A tryptophan, the only one in the target, lies at a helical site lined with acidic and nonpolar side chains. The target is an antibiotic biosynthesis monooxygenase from Burkholderiaceae, or possibly one domain of it, and the design is a 94-residue minibinder.

Target sequence: MHAVIVTFEVLPEKVDLFRDAILANAAISLETEPGCVTFDVLKSPTAPQFMLYEIYRNADAFQLHLGMSHFHDFDRISTDWVVSKKVEEFGRINNVT

Starting binder: SIEHQAEQLAEALAGNEDAIGSAAILFIALMSRGRREGMSPDEVLELLPPRTRRVVERFLEENPEAREAFERGRQRELYELFREWLREYMRRRQ

Predicted structure:
């Protein structure tokens, strides 16, 4: 399994818009991408920050995600809402049954 | 607010073909937010400016399966239907 942690800091006035757009992207990813196993959207309770916890079957499945229309559409509309974005990739090393 | 989300969709639909993808994601964001708040599709459409509401109404008329996709929470199906329909709709308007 290939894990991706994405952290966003967004403009405070755009938090509502960002939340609804990223939830749409997450739902579409889970519904259409067989290689997308998990797509959790987390929000800081106090700051205009989001964290995505994404699990893909492998790194190639993540590369396929980056080429999907729903990802590009989300990325395009959210560009002006985002102050910073950090992407970190990990291999899962524990056994999950 | 959901009203703010409706305004964003209206702005995207006022754009050209370059905004099709943005409008598609904003449409799903709006409809999914409305569904989470317990609204029917028609109640969500009432938040849209009249010109934008007519565009979405045309989509629902030409794609009857879209109402069921909304009600069942099939966001991928709704996204794909709207994105493809909007591309053709804007092409016809040229």
């Amino acid at each position: 399994m290939h894990a991706v942690i994405v952290t966003f800091e967004v403009l405070p006035e755009k938090v509502d818009l960002f939340r609804d757009a990223i939830l749409a992207n997450a739902a579409i990813s889970l519904e259409t991408e067989p290689g997308c196993v998990t797509f959790d959207v987390l929000k800081s309770p106090t700051a205009p920050q989001f964290m995505l916890y994404e699990i893909y079957r492998n790194a190639d499945a993540f590369q396929l995600h980056l080429g999907m229309s729903h990802f590009h559409d989300f990325d395009r509309i959210s560009t002006d809402w985002v102050v910073s974005k950090k992407v970190e990739e990990f291999g899962r090393i524990n056994n999950v049954t | 607010s959901i009203e703010h989300q409706a305004e964003q969709l209206a702005e995207a639909l006022a754009g050209n073909e370059d905004a099709i993808g943005s409008a598609a994601i904003l449409f799903i964001a709006l409809m999914s937010r409305g569904r989470r708040e317990g609204m029917s599709p028609d109640e969500v459409l009432e938040l849209l400016p009249p010109r934008t509401r007519r565009v979405v109404e045309r989509f629902l008329e030409e794609n009857p399966e879209a109402r069921e996709a909304f009600e069942r929470g099939r966001q991928r199906e709704l996204y794909e239907l709207f994105r493809e329909w909007l591309r053709e709709y804007m092409r016809r308007r040229q």

All structures and binding effects here are computed, and none has been measured. Each round makes a replacement in the template, the best binder so far, and is judged against it.

Is A24Q tolerated without loss of affinity?

Prediction: No, much affinity is lost. Binder Ala24, in helix 2, only grazes target Asp73, and with glutamine the complex cannot be modelled reliably. There may be too little room for the longer side chain.

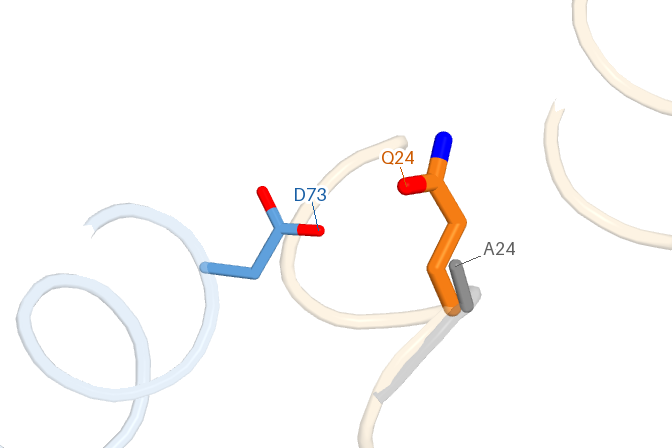
A24Q beside target Asp73, with the old side chain gray, the new one orange and target residues blue. Each close-up shows one of several predicted models, with close polar atoms joined by dashes; some don't hold up in repeat predictions, and the text doesn't count them.

Can you tell me whether binding gets worse or better with R33N?

Prediction: Much worse, most likely. Binder Arg33, also in helix 2, rests against target Asp20 and forms a salt bridge with it, despite the nearby positive charge of target Arg19. Short, neutral asparagine hardly reaches Asp20. Binder Ser1, Gln5 and Gln75 lose contacts too, suggesting that the bridge steadies the wider interface.

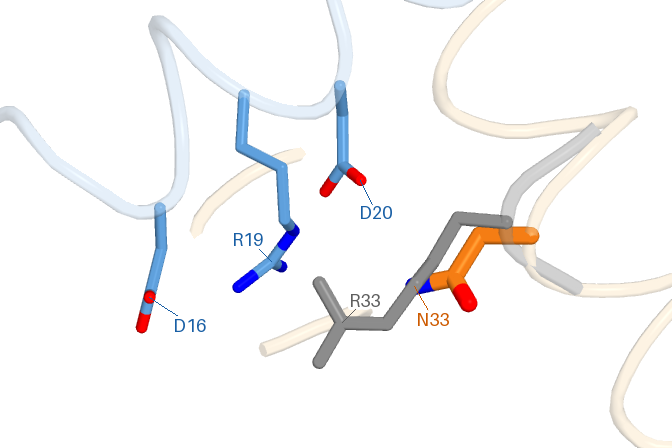
R33N with target Asp16, Arg19 and Asp20.

Can you assess whether Y79L damages binding?

Prediction: It does, severely. Binder Tyr79, in helix 6, lies against target Ile28, Ser69 and His70, and hydrogen-bonds to Asp73 and the His70 backbone. Leucine has neither ring nor hydroxyl, and it leaves the binder's placement uncertain. Hydrophobicity alone seems insufficient here.

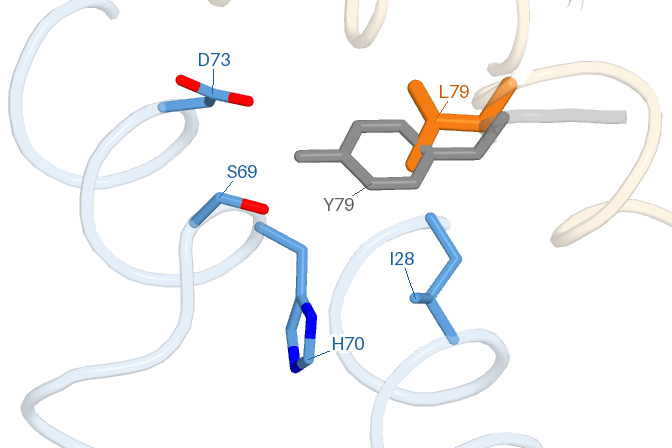
Y79L with target Ile28, Ser69, His70 and Asp73.

Any binding penalty from R76M?

Prediction: None, and no bonus either, so the template keeps arginine. In binder helix 6, both side chains nestle against target Ile28, Glu31 and Thr32, and the backbone hydrogen bond to Glu31 persists, though binder Gln75 leaves target Ala27. A positive charge appears unnecessary at this position.

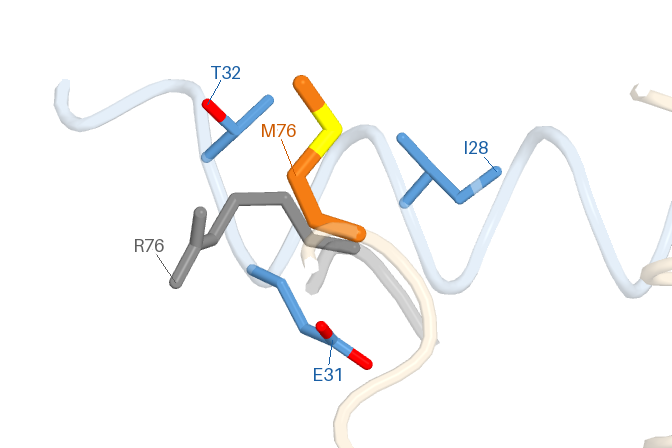
R76M with target Ile28, Glu31 and Thr32.

Should I expect R83H to boost binding?

Prediction: No, expect a steep decline. Binder Arg83, further along helix 6, forms a salt bridge with target Asp73. Histidine is shorter and mostly neutral, which probably explains why no dependable binding arrangement emerges.

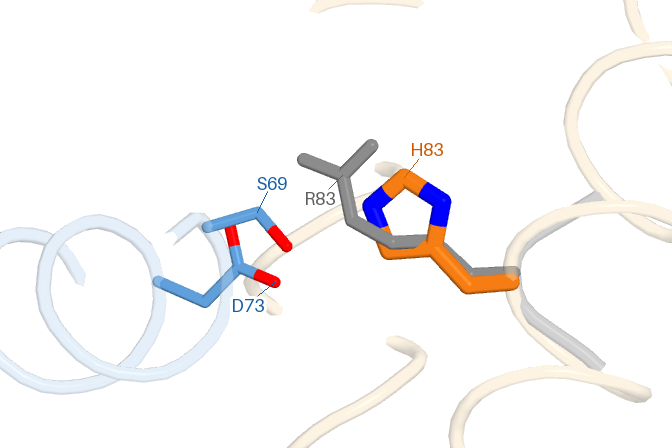
R83H with target Ser69 and Asp73.

Is binding enhanced by R36K?

Prediction: No, it is diminished. Binder Arg36, in helix 2, also pairs with target Asp20, whereas lysine merely brushes target Leu23. Binder Gln75 and Arg76 slip off target Ala27 and Ile28, respectively. Since the charge is retained, arginine's reach and broad guanidinium group seem to matter.

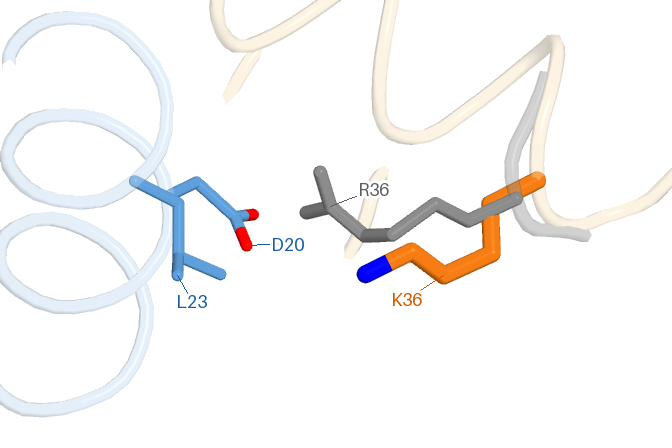
R36K with target Asp20 and Leu23.

Is R33I tolerated without loss of affinity?

Prediction: No, the loss is large. Branched, nonpolar isoleucine cannot reproduce the salt bridge from binder Arg33 to target Asp20, and the modelled complex becomes unreliable. As with asparagine, the missing charge pair is the likely cause.

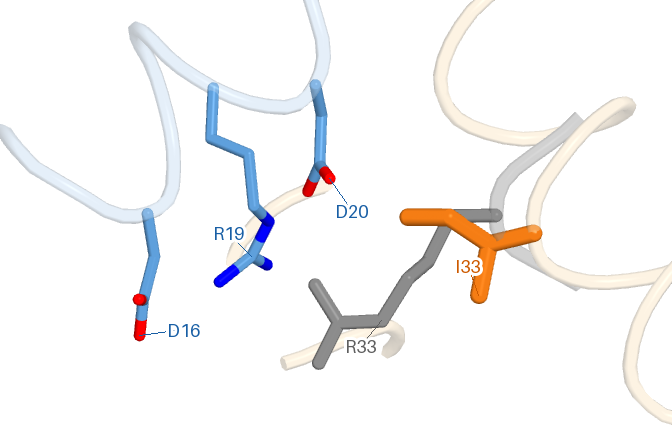
R33I with target Asp16, Arg19 and Asp20.

Can you tell me, please, whether R83N makes binding worse or better?

Prediction: Far worse, most likely. The salt bridge to target Asp73 disappears, and asparagine finds no lasting contact in its place. Binder Arg76 also parts from target Ile28. Together with the histidine result, this suggests that binder position 83 needs length and positive charge.

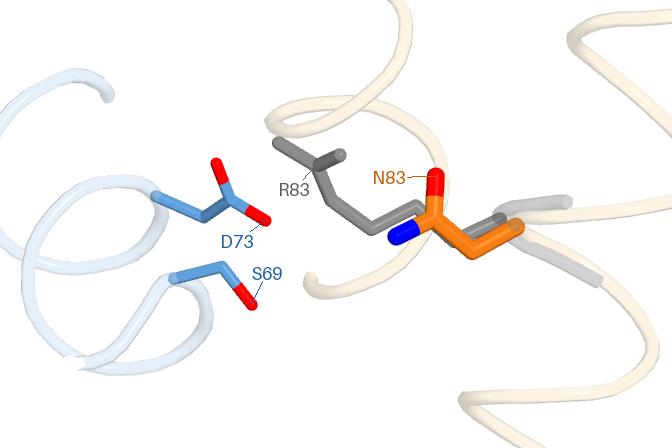
R83N with target Ser69 and Asp73.

Can you assess whether S1Y damages binding?

Prediction: It does; binding suffers. Ser1, in the binder's N-terminal loop, makes a backbone hydrogen bond to target Asp16, which tyrosine only skims. Binder Gln5 gains a hydrogen bond to Asp16, but binder Arg76 loses touch with target Ile28. The bulky ring may shift the end of the chain.

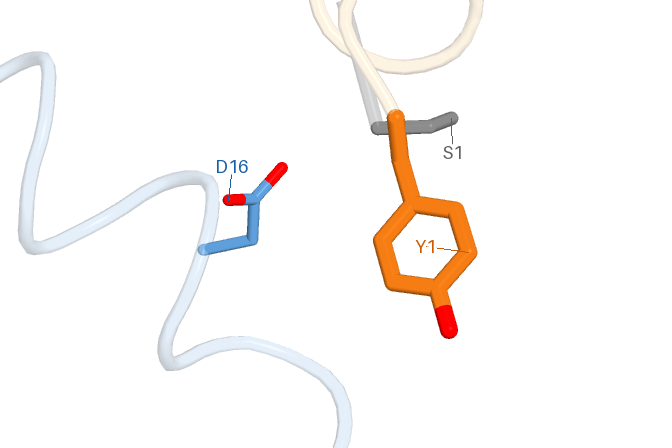
S1Y with target Asp16.

Any binding penalty from R76N?

Prediction: None; it is a bonus, and R76N enters the template. Like arginine, the binder's asparagine sits against target Ile28, Glu31 and Thr32 and keeps the backbone hydrogen bond to Glu31. These unchanged contacts do not explain the gain.

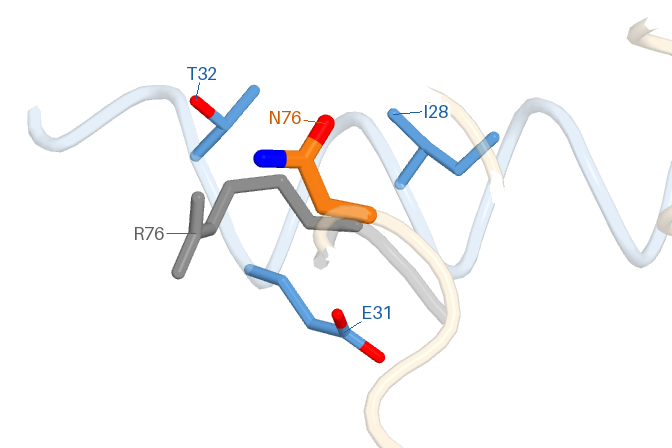
R76N with target Ile28, Glu31 and Thr32.

Should I expect R33Y to boost binding?

Prediction: No, expect a sharp drop. Tyrosine makes only glancing contact with target Asp20, where binder Arg33 has a salt bridge. Small polar, aliphatic and aromatic replacements all fare badly, which points to their shared lack of positive charge.

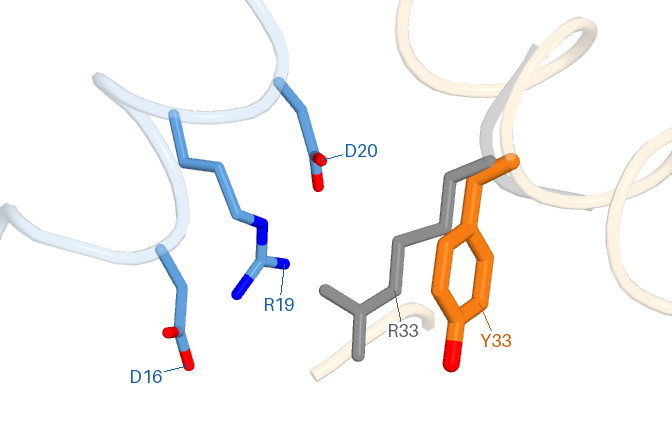
R33Y with target Asp16, Arg19 and Asp20.

Is binding enhanced by A29V?

Prediction: No, it is greatly diminished. Binder Ala29, in helix 2, sits against target Asp20. Valine touches target Ala21 as well, and binder Tyr79 settles onto target Asp73. However, binder Ser1 and Gln5 lose hydrogen bonds to target Asp16, and Gln5 stops leaning on Asp20. The added bulk probably wedges the surfaces apart.

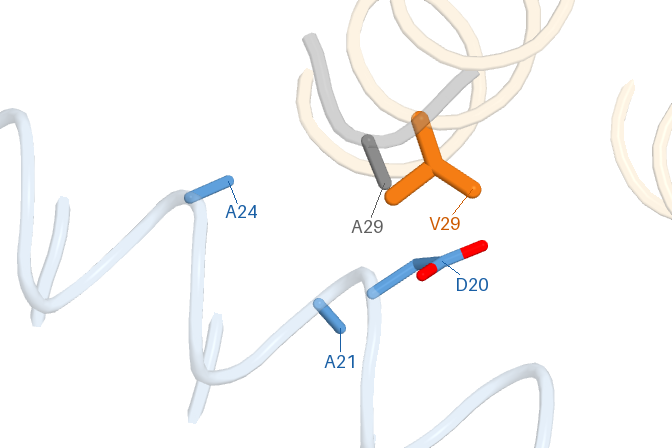
A29V with target Asp20, Ala21 and Ala24.

Is Q8H tolerated without loss of affinity?

Prediction: No, affinity falls. At this position in binder helix 1, glutamine and histidine both lie against target Leu17. With histidine, though, binder His4 leaves Leu17 and binder Tyr79 leaves target Ser69. The rigid ring may share Leu17 with its neighbors less easily than flexible glutamine does.

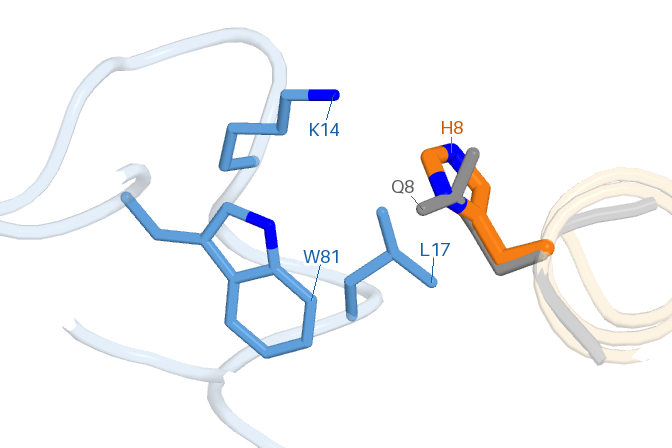
Q8H with target Lys14, Leu17 and Trp81.

Can you tell me whether binding gets worse or better with I25M?

Prediction: Better, most likely, and I25M joins R76N in the template. Binder Ile25, in helix 2, contacts target Ala21, His70 and Asp73. Methionine gives up Ala21, keeps the others and reaches Phe74 and Ile77, while binder Leu26 meets target Trp81. Binder Ser22, Ile28 and Tyr79 shed some packing, and binder Arg36 nears the like-charged target Arg19. The flexible, unbranched side chain seems to fit this hydrophobic patch well enough to outweigh those costs.

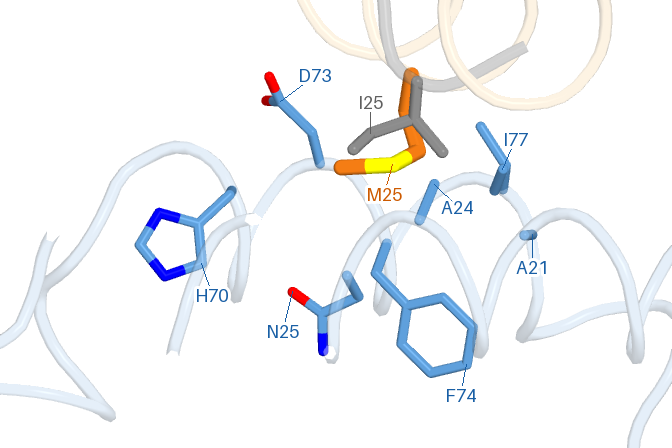
I25M with target Ala21, Ala24, Asn25, His70, Asp73, Phe74 and Ile77.

Can you assess whether A29Y damages binding?

Prediction: It does, badly. In the current template, binder Ala29 fits against target Asp20 and Ala21. With tyrosine there is no credible model of the complex. As with valine, the space appears too tight for a larger side chain.

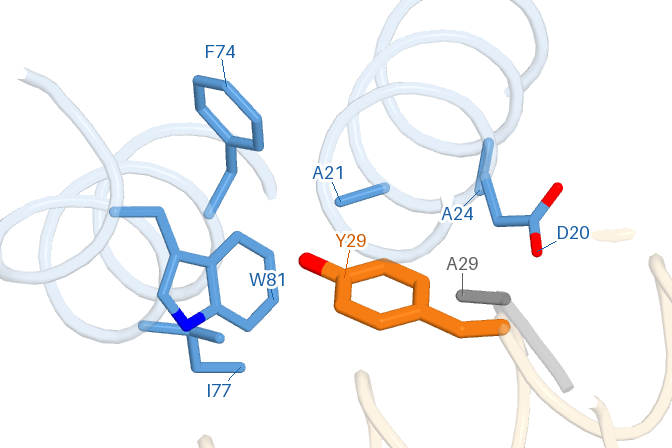
A29Y with target Asp20, Ala21, Ala24, Phe74, Ile77 and Trp81.

Any binding penalty from Y79Q?

Prediction: Yes, a heavy one. Binder Tyr79 now rests on target Ile28 and His70 and hydrogen-bonds to Asp73 and the backbones of Ser69 and His70. Glutamine can form hydrogen bonds too, yet it leaves the binding arrangement unresolved. Taken with leucine, this suggests a need for both ring and polar tip.

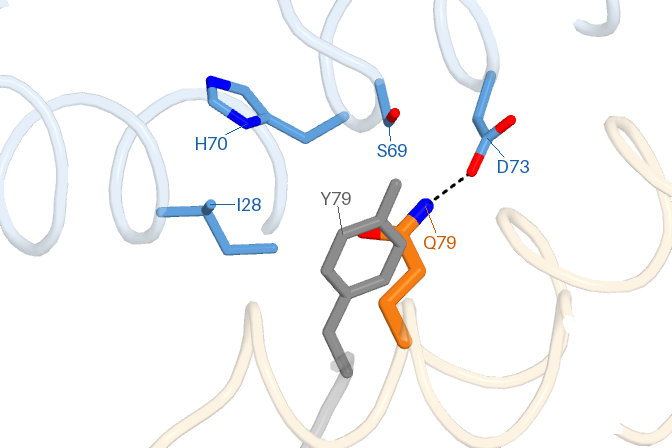
Y79Q with target Ile28, Ser69, His70 and Asp73.

Should I expect N76Q to boost binding?

Prediction: No, expect little change, so asparagine stays in the template. The binder's glutamine, longer by one methylene, preserves the packing against target Ile28, Glu31 and Thr32 and the hydrogen bond to Glu31. That bond comes from the backbone, which may explain why this position accepts varied side chains.

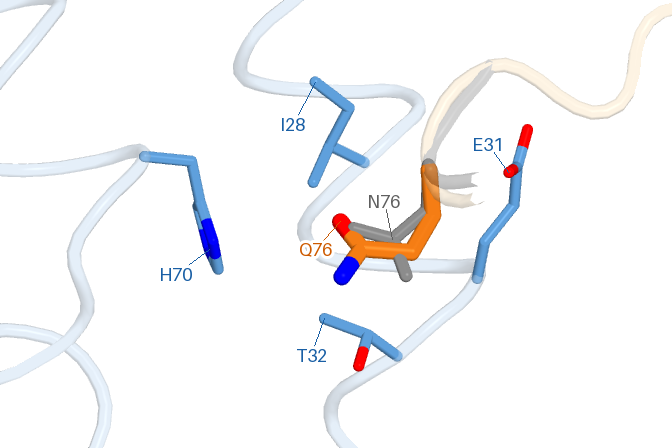
N76Q with target Ile28, Glu31, Thr32 and His70.

Is binding enhanced by Q75H?

Prediction: Yes, it is enhanced, and Q75H is carried forward. Binder Gln75, in helix 6, offers just a backbone hydrogen bond to target Glu31. Histidine keeps it, adds a side-chain hydrogen bond to Glu31, and lies against both Ala27 and Glu31. Binder Ile28 regains target Ala24, although binder Asn76 stops pressing on Glu31. The imidazole probably helps by supplying a flat surface and a hydrogen-bond donor together.

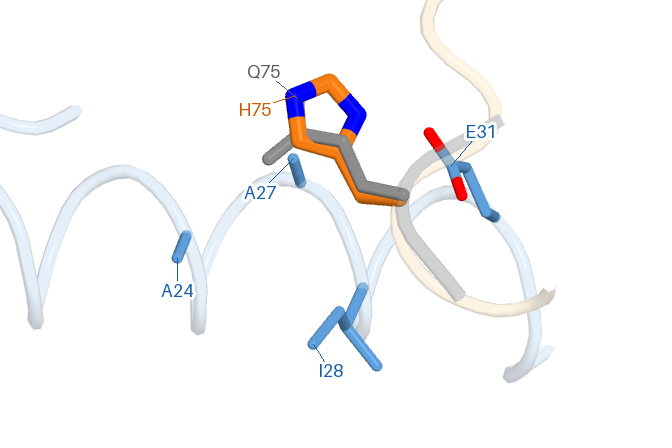
Q75H with target Ala24, Ala27, Ile28 and Glu31.

The best design overall carries I25M+Q75H+R76N. It is predicted to bind far better than the starting binder, with a confidently modelled interface.

Final binder: SIEHQAEQLAEALAGNEDAIGSAAMLFIALMSRGRREGMSPDEVLELLPPRTRRVVERFLEENPEAREAFERGRHNELYELFREWLREYMRRRQ

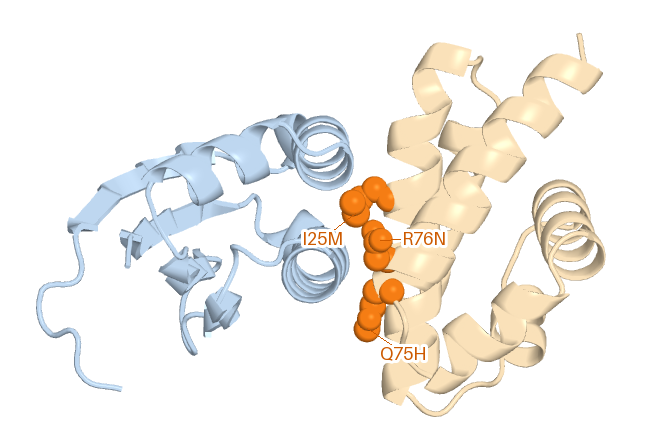
The whole final complex, with the target pale blue, the binder pale orange and side chains that differ from the start as orange spheres.

What does this target want from a binder?

The predictions favor arginine at binder positions 33 and 36 for target Asp20, and at 83 for target Asp73. They favor tyrosine at binder position 79, combining packing on target Ile28 and His70 with hydrogen bonds to His70 and Asp73. They prefer flexible methionine at binder position 25 against target Phe74 and Ile77, and histidine at 75 beside target Ala27 and Glu31. Binder position 76 is more permissive, with asparagine or glutamine doing well. At the N-terminal end, binder Ser1 and Gln8 are best kept next to target Asp16 and Leu17.

The predictions argue against enlarging binder Ala24 or Ala29, putting rings at binder positions 1 or 8, or trading Tyr79 for a side chain that is only nonpolar or only polar. They also disfavor giving up the salt-bridging arginines, even for lysine in the case of Arg36.